The target is a two-component response regulator from Alphaproteobacteria, possibly a single domain of it.

Target sequence: MLERAFQIRLTSHYEPSTELGGDIWGVHLISHSKVMFYLVDFSGHGIAAAMNTFRLHSKIDSEPIGEATPREYLEHLNQWLCTQLQTGQYATVALGVMDFEKSRFDYSAAGSTAPIRIDHKHKKIEVGSGKGIPLGMSPKAKYEDRSMEFNVGDGLFMYSDALIEHGRKEGLALGRDGVENLVLKALSEQDEIEMGELMEPFISKAPRPLSDDLTAFCCVWQG

Starting minibinder: FEEEKKELLELYNKEKKLSANDSDSEEVKEDKKFISNRVKSFFSYIIEKPELKEALDLPDDVKEEYEKYKDNEVKLMEEEAEKARQ

Predicted starting complex, target first:
Amino acid sequence: MLERAFQIRLTSHYEPSTELGGDIWGVHLISHSKVMFYLVDFSGHGIAAAMNTFRLHSKIDSEPIGEATPREYLEHLNQWLCTQLQTGQYATVALGVMDFEKSRFDYSAAGSTAPIRIDHKHKKIEVGSGKGIPLGMSPKAKYEDRSMEFNVGDGLFMYSDALIEHGRKEGLALGRDGVENLVLKALSEQDEIEMGELMEPFISKAPRPLSDDLTAFCCVWQG
Amino acid sequence: FEEEKKELLELYNKEKKLSANDSDSEEVKEDKKFISNRVKSFFSYIIEKPELKEALDLPDDVKEEYEKYKDNEVKLMEEEAEKARQ
């Protein structure tokens, strides 16, 4: 329904490291011209991490961003999570509002990986910033509002830290540059980004079992 | 990483200050627990990002507490893994 309303195509890859994962991504209708995207990576594994992802998902559902900027919303969520999380728990988050009238993705991050804009028209990427203190670590944490262009034909690629870090002990970790090259390779080979094909070079070589939950999604604005 | 270091050190110093206070009203106990949990959240984050430990250049006493926490977390992870196999 959102895909038709906004002329977007959403694709994703989700692979938990255990039966229950601590990663979640979501899409929320804000208005006739705005959609919110988020990706959360909770610390830990198993039931506790899964319950925390559900808890935060429910919080976002019950208290939408509204008129707040992404950084203001993250500050609110952080203050709330600090009262909710147990010993040693935290979450990394990237969260932003796609404004289809202004062709802009306004976002903020809390220790996440960097969102990537795929500029299909010019065959390049724009790498954002995941900088910020993870949620649940410091009640006083402040965040920054950031933005990037998002035009018809562009893709927004967001992913969990496992894509960067998995396989480090085996010397197989992609790292930041490796993820960027993965996206650039897909961009050069595909007329329209397809998540399965984008992820295949990583998935086929990834040592098993996964060391952390693997989540990635892409939103293409088809116009 | 400078903001992360600043926030960790502020929390750690607050934890030490509260621990030195002999007044153990229920309010003080809850504050101690809250702050301790936040410090441990930072330590857990460093466990997940080992390069961060070196980049933060933490004071020796903070490093000692981090290592103590890390050793305990490894033990707990091993116990949870054994339970999952049963």
């Amino acid at each position: 329904m959102l895909e038709r309303a906004f002329q977007i195509r959403l694709t994703s890859h989700y692979e938990p490291s255990t039966e229950l994962g601590g990663d979640i991504w979501g899409v929320h209708l804000i208005s006739h011209s705005k959609v919110m995207f988020y990706l959360v990576d909770f610390s830990g594994h198993g039931i506790a991490a899964a319950m925390n992802t559900f808890r935060l998902h429910s919080k976002i559902d019950s208290e939408p961003i509204g008129e707040a900027t992404p950084r203001e919303y993250l500050e609110h969520l952080n203050q709330w999570l600090c009262t909710q999380l147990q010993t040693g728990q935290y979450a990394t988050v990237a969260l932003g509002v796609m404004d289809f009238e202004k062709s802009r993705f306004d976002y903020s991050a809390a220790g996440s990986t960097a969102p990537i804009r795929i500029d299909h028209k010019h065959k390049k990427i724009e790498v954002g910033s995941g900088k910020g203190i993870p949620l649940g670590m410091s009640p006083k944490a402040k965040y920054e509002d950031r933005s990037m262009e998002f035009n018809v034909g562009d893709g927004l690629f967001m992913y969990s830290d496992a894509l960067i870090e998995h396989g480090r002990k085996e010397g197989l970790a992609l790292g930041r540059d490796g993820v960027e090259n993965l996206v650039l390779k897909a961009l050069s080979e595909q007329d329209e980004i397809e998540m399965g094909e984008l992820m295949e070079p990583f998935i086929s070589k990834a040592p098993r079992p996964l060391s952390d939950d693997l989540t990635a999604f892409c939103c293409v604005w088809q116009g | 990483f400078e903001e992360e270091k600043k926030e960790l050190l502020e929390l750690y110093n607050k934890e030490k200050k509260l621990s030195a206070n002999d007044s153990d009203s229920e309010e003080v106990k809850e504050d101690k627990k809250f702050i301790s949990n936040r410090v441990k959240s930072f330590f857990s984050y460093i466990i997940e990002k080992p390069e961060l430990k070196e980049a933060l250049d933490l004071p020796d006493d903070v490093k000692e507490e981090y290592e103590k926490y890390k050793d305990n977390e490894v033990k707990l992870m091993e116990e949870e893994a054994e339970k999952a196999r049963q």

All structures and binding effects here are computed, not measured.

## Variant 1

The starting design is the current lead. Its Phe34, on helix 2, packs against the target's Cys82 and Pro139, while Pro50, on helix 3, makes no steady contact. What follows from changing phenylalanine 34 to valine and proline 50 to glutamate?

Result: The pair is predicted to be very harmful, leaving no reliable pose. Valine may be too short to replace the ring, though losing proline's rigidity could also matter.

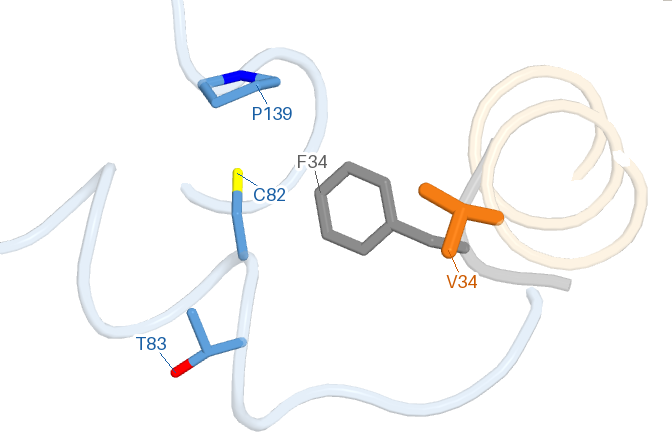
Phenylalanine 34 to valine near target Cys82 and Pro139, with the old side chain gray, the new one orange and target residues blue. These views use one predicted model apiece and draw its polar contacts as dashes; the text follows the consensus of the predictions, so the two can differ.

## Variant 2

Asn37, on helix 2, rests against the target's Thr87 and hydrogen-bonds to it. How does asparagine 37 to phenylalanine fare?

Result: It is predicted to be very harmful, and the binder's placement becomes uncertain. A bulky ring without hydrogen-bonding groups probably suits this polar spot poorly.

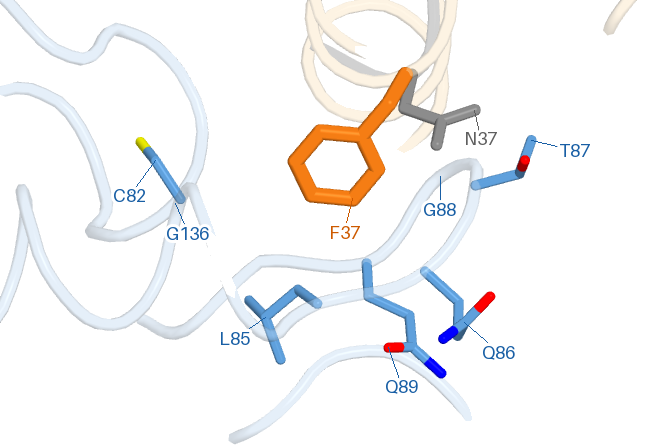
Asparagine 37 to phenylalanine, overlaid on the earlier pose near target Gln86 and Thr87.

## Variant 3

Phe42, on helix 2, lies against the target's Met137 and Ser138. What does phenylalanine 42 to glutamate do?

Result: The prediction is very harmful, with no dependable complex. Burying a charge against methionine is likely costly.

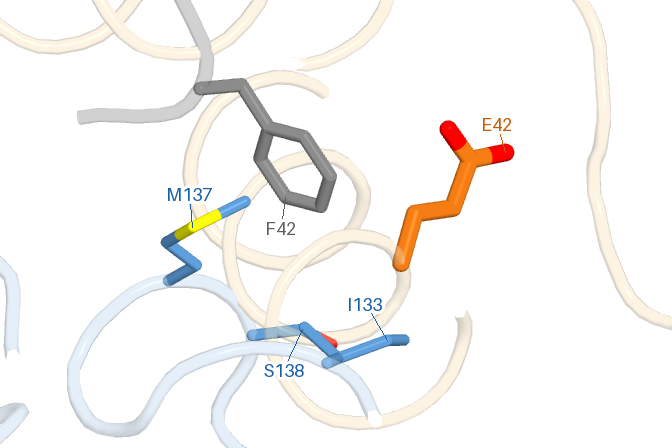
Phenylalanine 42 to glutamate, overlaid on the earlier pose near target Met137 and Ser138.

## Variant 4

Arg38, on helix 2, contacts the target's Cys82, Met137 and Pro139 and hydrogen-bonds to its Gly136 backbone. What comes of arginine 38 to methionine?

Result: No convincing pose emerges, and the substitution is predicted to be very harmful. Methionine resembles arginine's nonpolar stem but cannot donate the hydrogen bond, a plausible cause.

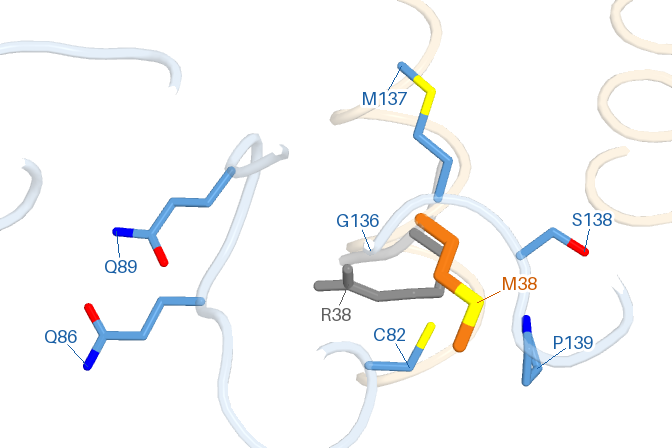
Arginine 38 to methionine near target Cys82, Gly136 and Met137.

## Variant 5

Glu7, on helix 1, touches the target's Ile133 and Ser138, hydrogen-bonding to the serine. What if glutamate 7 to tryptophan is combined with asparagine 37 to glutamine, beside target Thr87?

Result: Together they are predicted to be very harmful, with no trustworthy placement. Both side chains grow, and either might overshoot its hydrogen-bond partner.

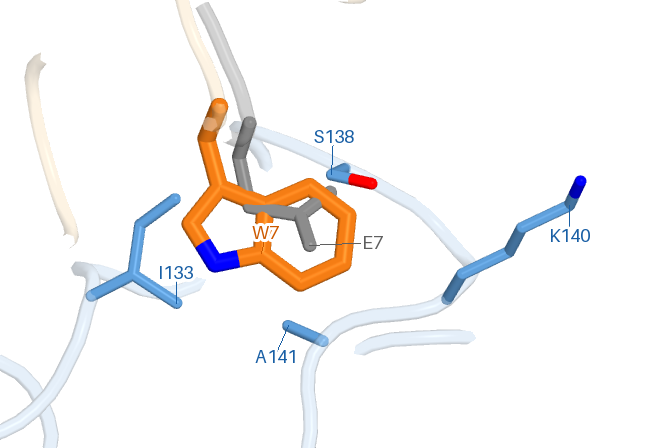
Glutamate 7 to tryptophan near target Ile133 and Ser138.

## Variant 6

Ser41, on helix 2, nestles against the target's Gly88 and Met137 and hydrogen-bonds to its Gln89 backbone. How does serine 41 to threonine fare alongside arginine 38 to leucine, next to target Gly136?

Result: This combination is predicted to be very harmful and yields no clear pose. Leucine, like methionine, lacks arginine's donor groups, and threonine's branch may add crowding.

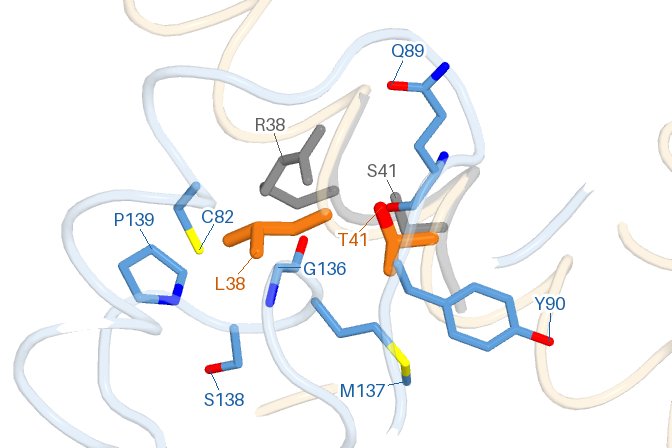
Arginine 38 to leucine and serine 41 to threonine, overlaid on the earlier pose near target Gln89, Gly136 and Met137.

## Variant 7

What about serine 41 to asparagine alone, where the serine meets target Gly88, Gln89 and Met137?

Result: It is predicted to be harmful, and the docking is uncertain. Asparagine can still hydrogen-bond, so its size is the likelier problem.

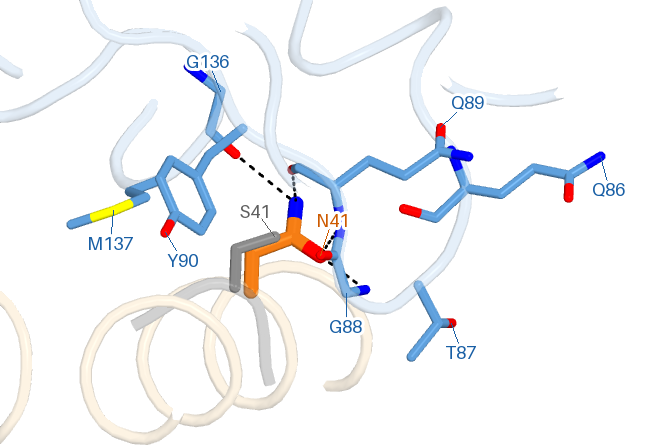
Serine 41 to asparagine near target Gly88, Gln89 and Met137.

## Variant 8

Ser44, on helix 2, touches the target's Gly88 and hydrogen-bonds to its backbone. Glu51, on helix 3, grazes target Arg168, and Phe42 covers target Met137. What happens with phenylalanine 42 to tyrosine, serine 44 to aspartate and glutamate 51 to aspartate?

Result: The trio is predicted to be very harmful, without a credible pose. Tyrosine's hydroxyl may not fit, or aspartate 44 may lack a needed donor; the effects cannot be separated.

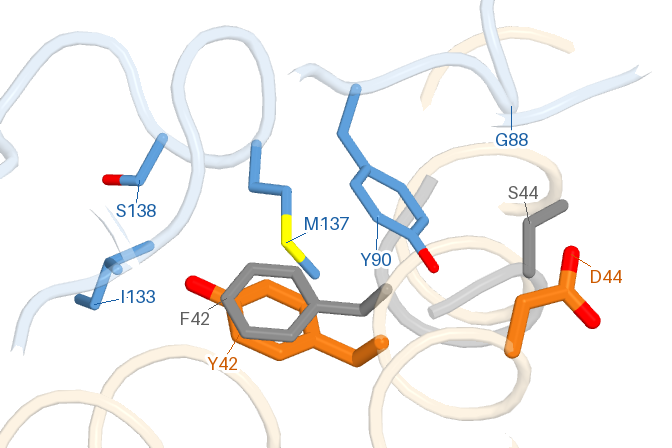
Phenylalanine 42 to tyrosine and serine 44 to aspartate near target Gly88, Met137 and Ser138.

## Variant 9

What does serine 44 to asparagine do at the hydrogen bond to target Gly88?

Result: The substitution is predicted to be harmless, with no clear gain. Asn44 keeps the backbone bond, which probably explains the tolerance. Binder Arg38 loses contact with target Cys82, as does binder Phe42 with target Ser138. The current lead stays.

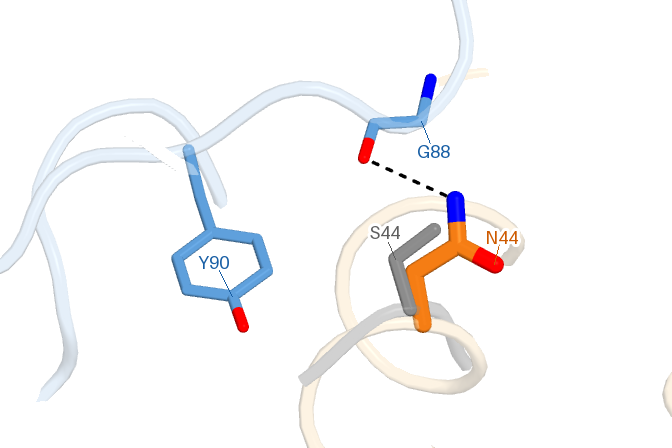
Serine 44 to asparagine near target Gly88 and Tyr90.

## Variant 10

Glu10, on helix 1, forms a salt bridge with the target's Lys140. What follows from glutamate 10 to proline plus phenylalanine 42 to methionine, against target Met137 and Ser138?

Result: Very harmful is the prediction, with no settled pose. Proline removes the charge and may kink the helix, while methionine gives up the flat ring. Either could be responsible.

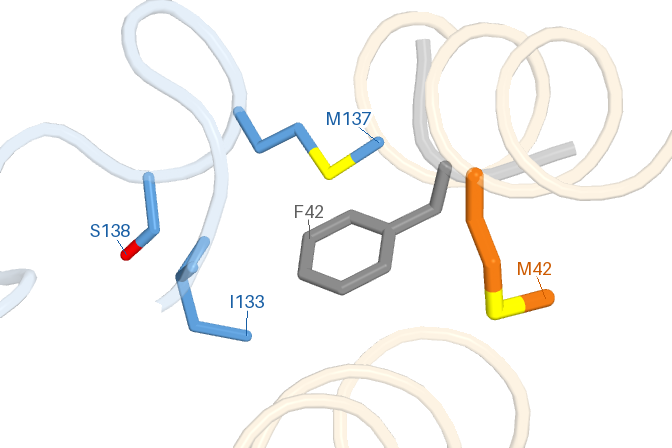
Phenylalanine 42 to methionine near target Met137 and Ser138.

## Variant 11

Leu11, on helix 1, packs against the target's Ser138. How does leucine 11 to glutamine fare?

Result: It is predicted to be very harmful, leaving the complex ill-defined. Although its partner is polar, leucine may supply nonpolar packing that also holds the binder's helices together.

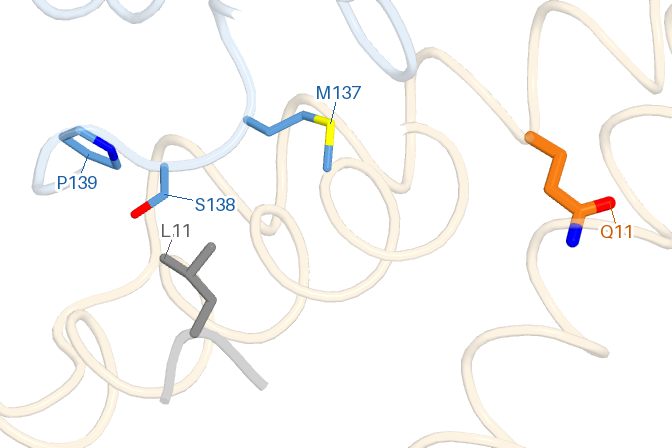
Leucine 11 to glutamine, overlaid on the earlier pose near target Ser138.

## Variant 12

Lys40, on helix 2, leans on the target's Thr87. What if lysine 40 to aspartate accompanies glutamate 7 to tryptophan, beside target Ile133 and Ser138?

Result: The pair is predicted to be very harmful and gives no reliable placement. Tryptophan's bulk is a suspect again, but it never appears alone, and the charge reversal may contribute.

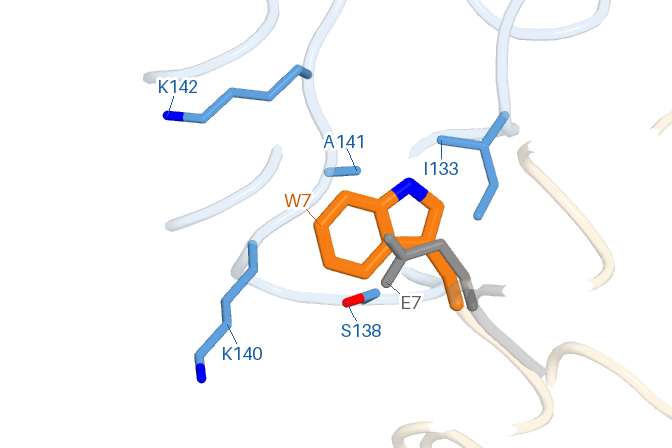
Glutamate 7 to tryptophan near target Ile133, Ser138 and Lys140.

## Variant 13

What comes of phenylalanine 42 to leucine, where the ring meets target Met137 and Ser138?

Result: This substitution is predicted to be very harmful, with no convincing pose. Hydrophobicity alone seems insufficient. Taken with the other replacements here, it suggests that phenylalanine's particular shape matters.

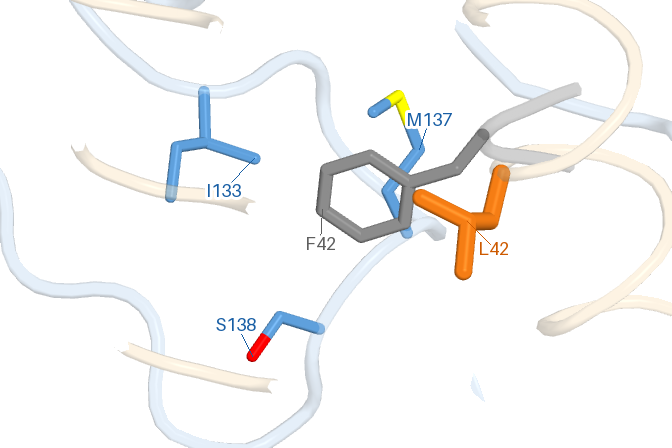
Phenylalanine 42 to leucine, overlaid on the earlier pose near target Met137 and Ser138.

## Variant 14

Glu7 touches target Ile133 and hydrogen-bonds to target Ser138. What does glutamate 7 to histidine do?

Result: It is predicted to be helpful and becomes the current lead. His7 keeps glutamate's contacts and also packs against target Lys140. Its compact polar ring probably adds surface while preserving the hydrogen bond, where tryptophan may be too large.

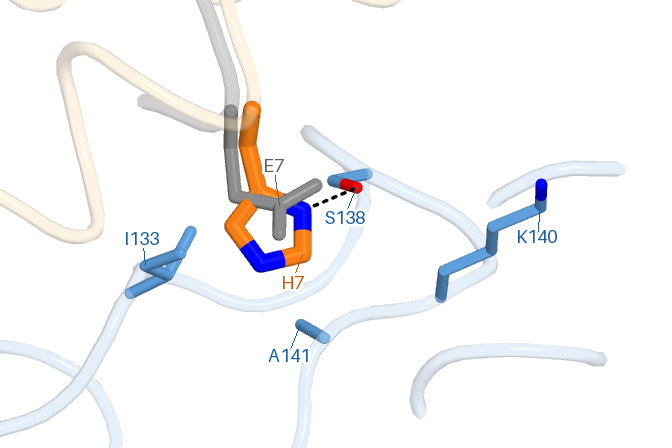
Glutamate 7 to histidine near target Ile133, Ser138 and Lys140.

## Variant 15

Tyr12, on helix 1, has no steady target contact, while Lys40 rests on target Thr87. How do tyrosine 12 to histidine and lysine 40 to histidine fare?

Result: The two are predicted to be helpful and join His7 in the current lead. His40 hydrogen-bonds to target Thr87, and His12 makes no steady contact. Binder Asn37 now touches target Gln86, while binder Arg38 bonds to the Gln86 backbone and leaves target Pro139. The new hydrogen bonds may explain the gain, though neither substitution is isolated.

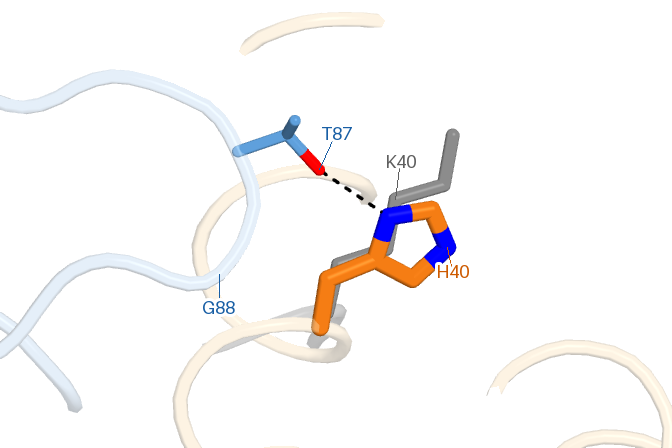
Lysine 40 to histidine near target Thr87 and Gly88.

## Variant 16

Asn37 now packs against target Gln86 and Thr87, Ser41 bonds to the target's Gln89 backbone, and Glu48, on helix 2, brushes target Tyr90. What happens with asparagine 37 to aspartate, serine 41 to alanine and glutamate 48 to lysine?

Result: This set is predicted to be helpful and is carried into the current lead. Asp37 hydrogen-bonds to target Thr87, and Lys48 forms a salt bridge with target Asp212. Ala41 gives up its hydrogen bond but still packs against target Gly88 and Met137, suggesting that smallness matters more than the hydroxyl. Binder Arg38 gains packing on target Gly136 and loses bonds to the target's Cys82 and Gln86 backbones. No single substitution can take the credit.

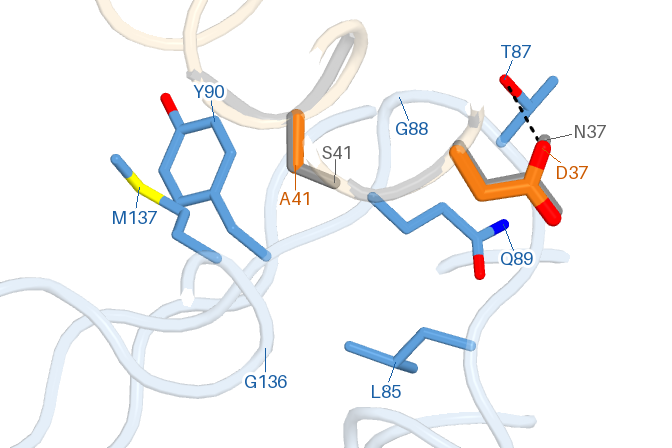
Serine 41 to alanine and asparagine 37 to aspartate near target Thr87, Gly88 and Met137.

## Variant 17

Neither Asn13, on helix 1, nor Arg85, on helix 4, steadily contacts the target. What follows from asparagine 13 to lysine and arginine 85 to lysine?

Result: The pair is predicted to be harmless, with no clear change, probably because both lysines stay off the interface. Neither is kept.

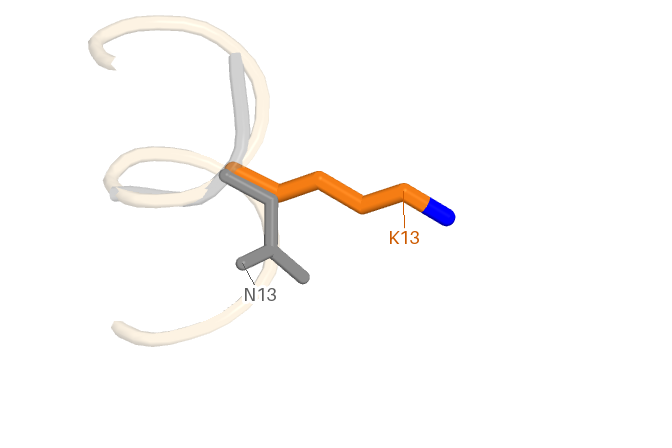
Asparagine 13 to lysine, with no target residue close enough to draw.

## What this target wants

The best design is variant 16, which carries His7, His12, Asp37, His40, Ala41 and Lys48. It has a confidently modelled interface and is predicted to bind far better than the starting design.

Final sequence: FEEEKKHLLELHNKEKKLSANDSDSEEVKEDKKFISDRVHAFFSYIIKKPELKEALDLPDDVKEEYEKYKDNEVKLMEEEAEKARQ

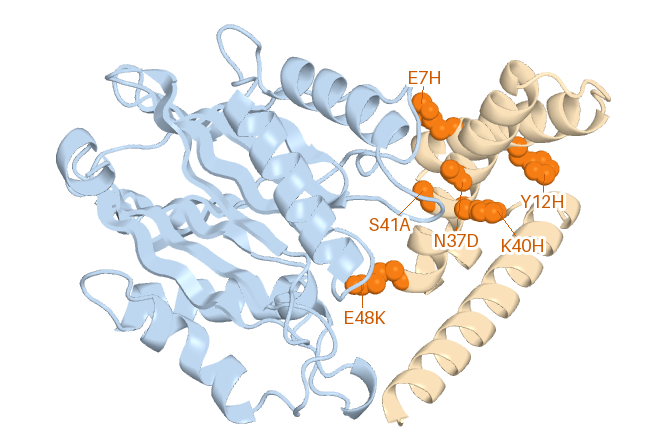
The final complex, with the target pale blue, the binder pale orange and the changed side chains as orange spheres.

The predictions favor close packing around the target's loop from Ile133 to Lys140. The binder supplies this with phenylalanine at 42, leucine at 11 and a compact polar ring at 7. Its Arg38 adds hydrogen bonds to the target's Leu85 and Gly136 backbones. Binder Phe34 and Tyr45 extend the packing, although neither was changed alone.

Along the target's Thr87 and Gly88, the models favor modestly sized hydrogen-bonding residues: aspartate at binder position 37, histidine at 40, and serine or asparagine at 44. Position 41 appears to need a very small side chain. Binder Lys48 and Lys49 complement target Asp212 and Asp161, whereas binder Glu51 remains near the like-charged target Glu165.

The predictions argue against replacing the binder's Phe42 or Arg38, making position 11 polar, or adding bulk at 37 or 41. Tryptophan at 7 and proline at 10 also look risky, though both were seen only in combinations.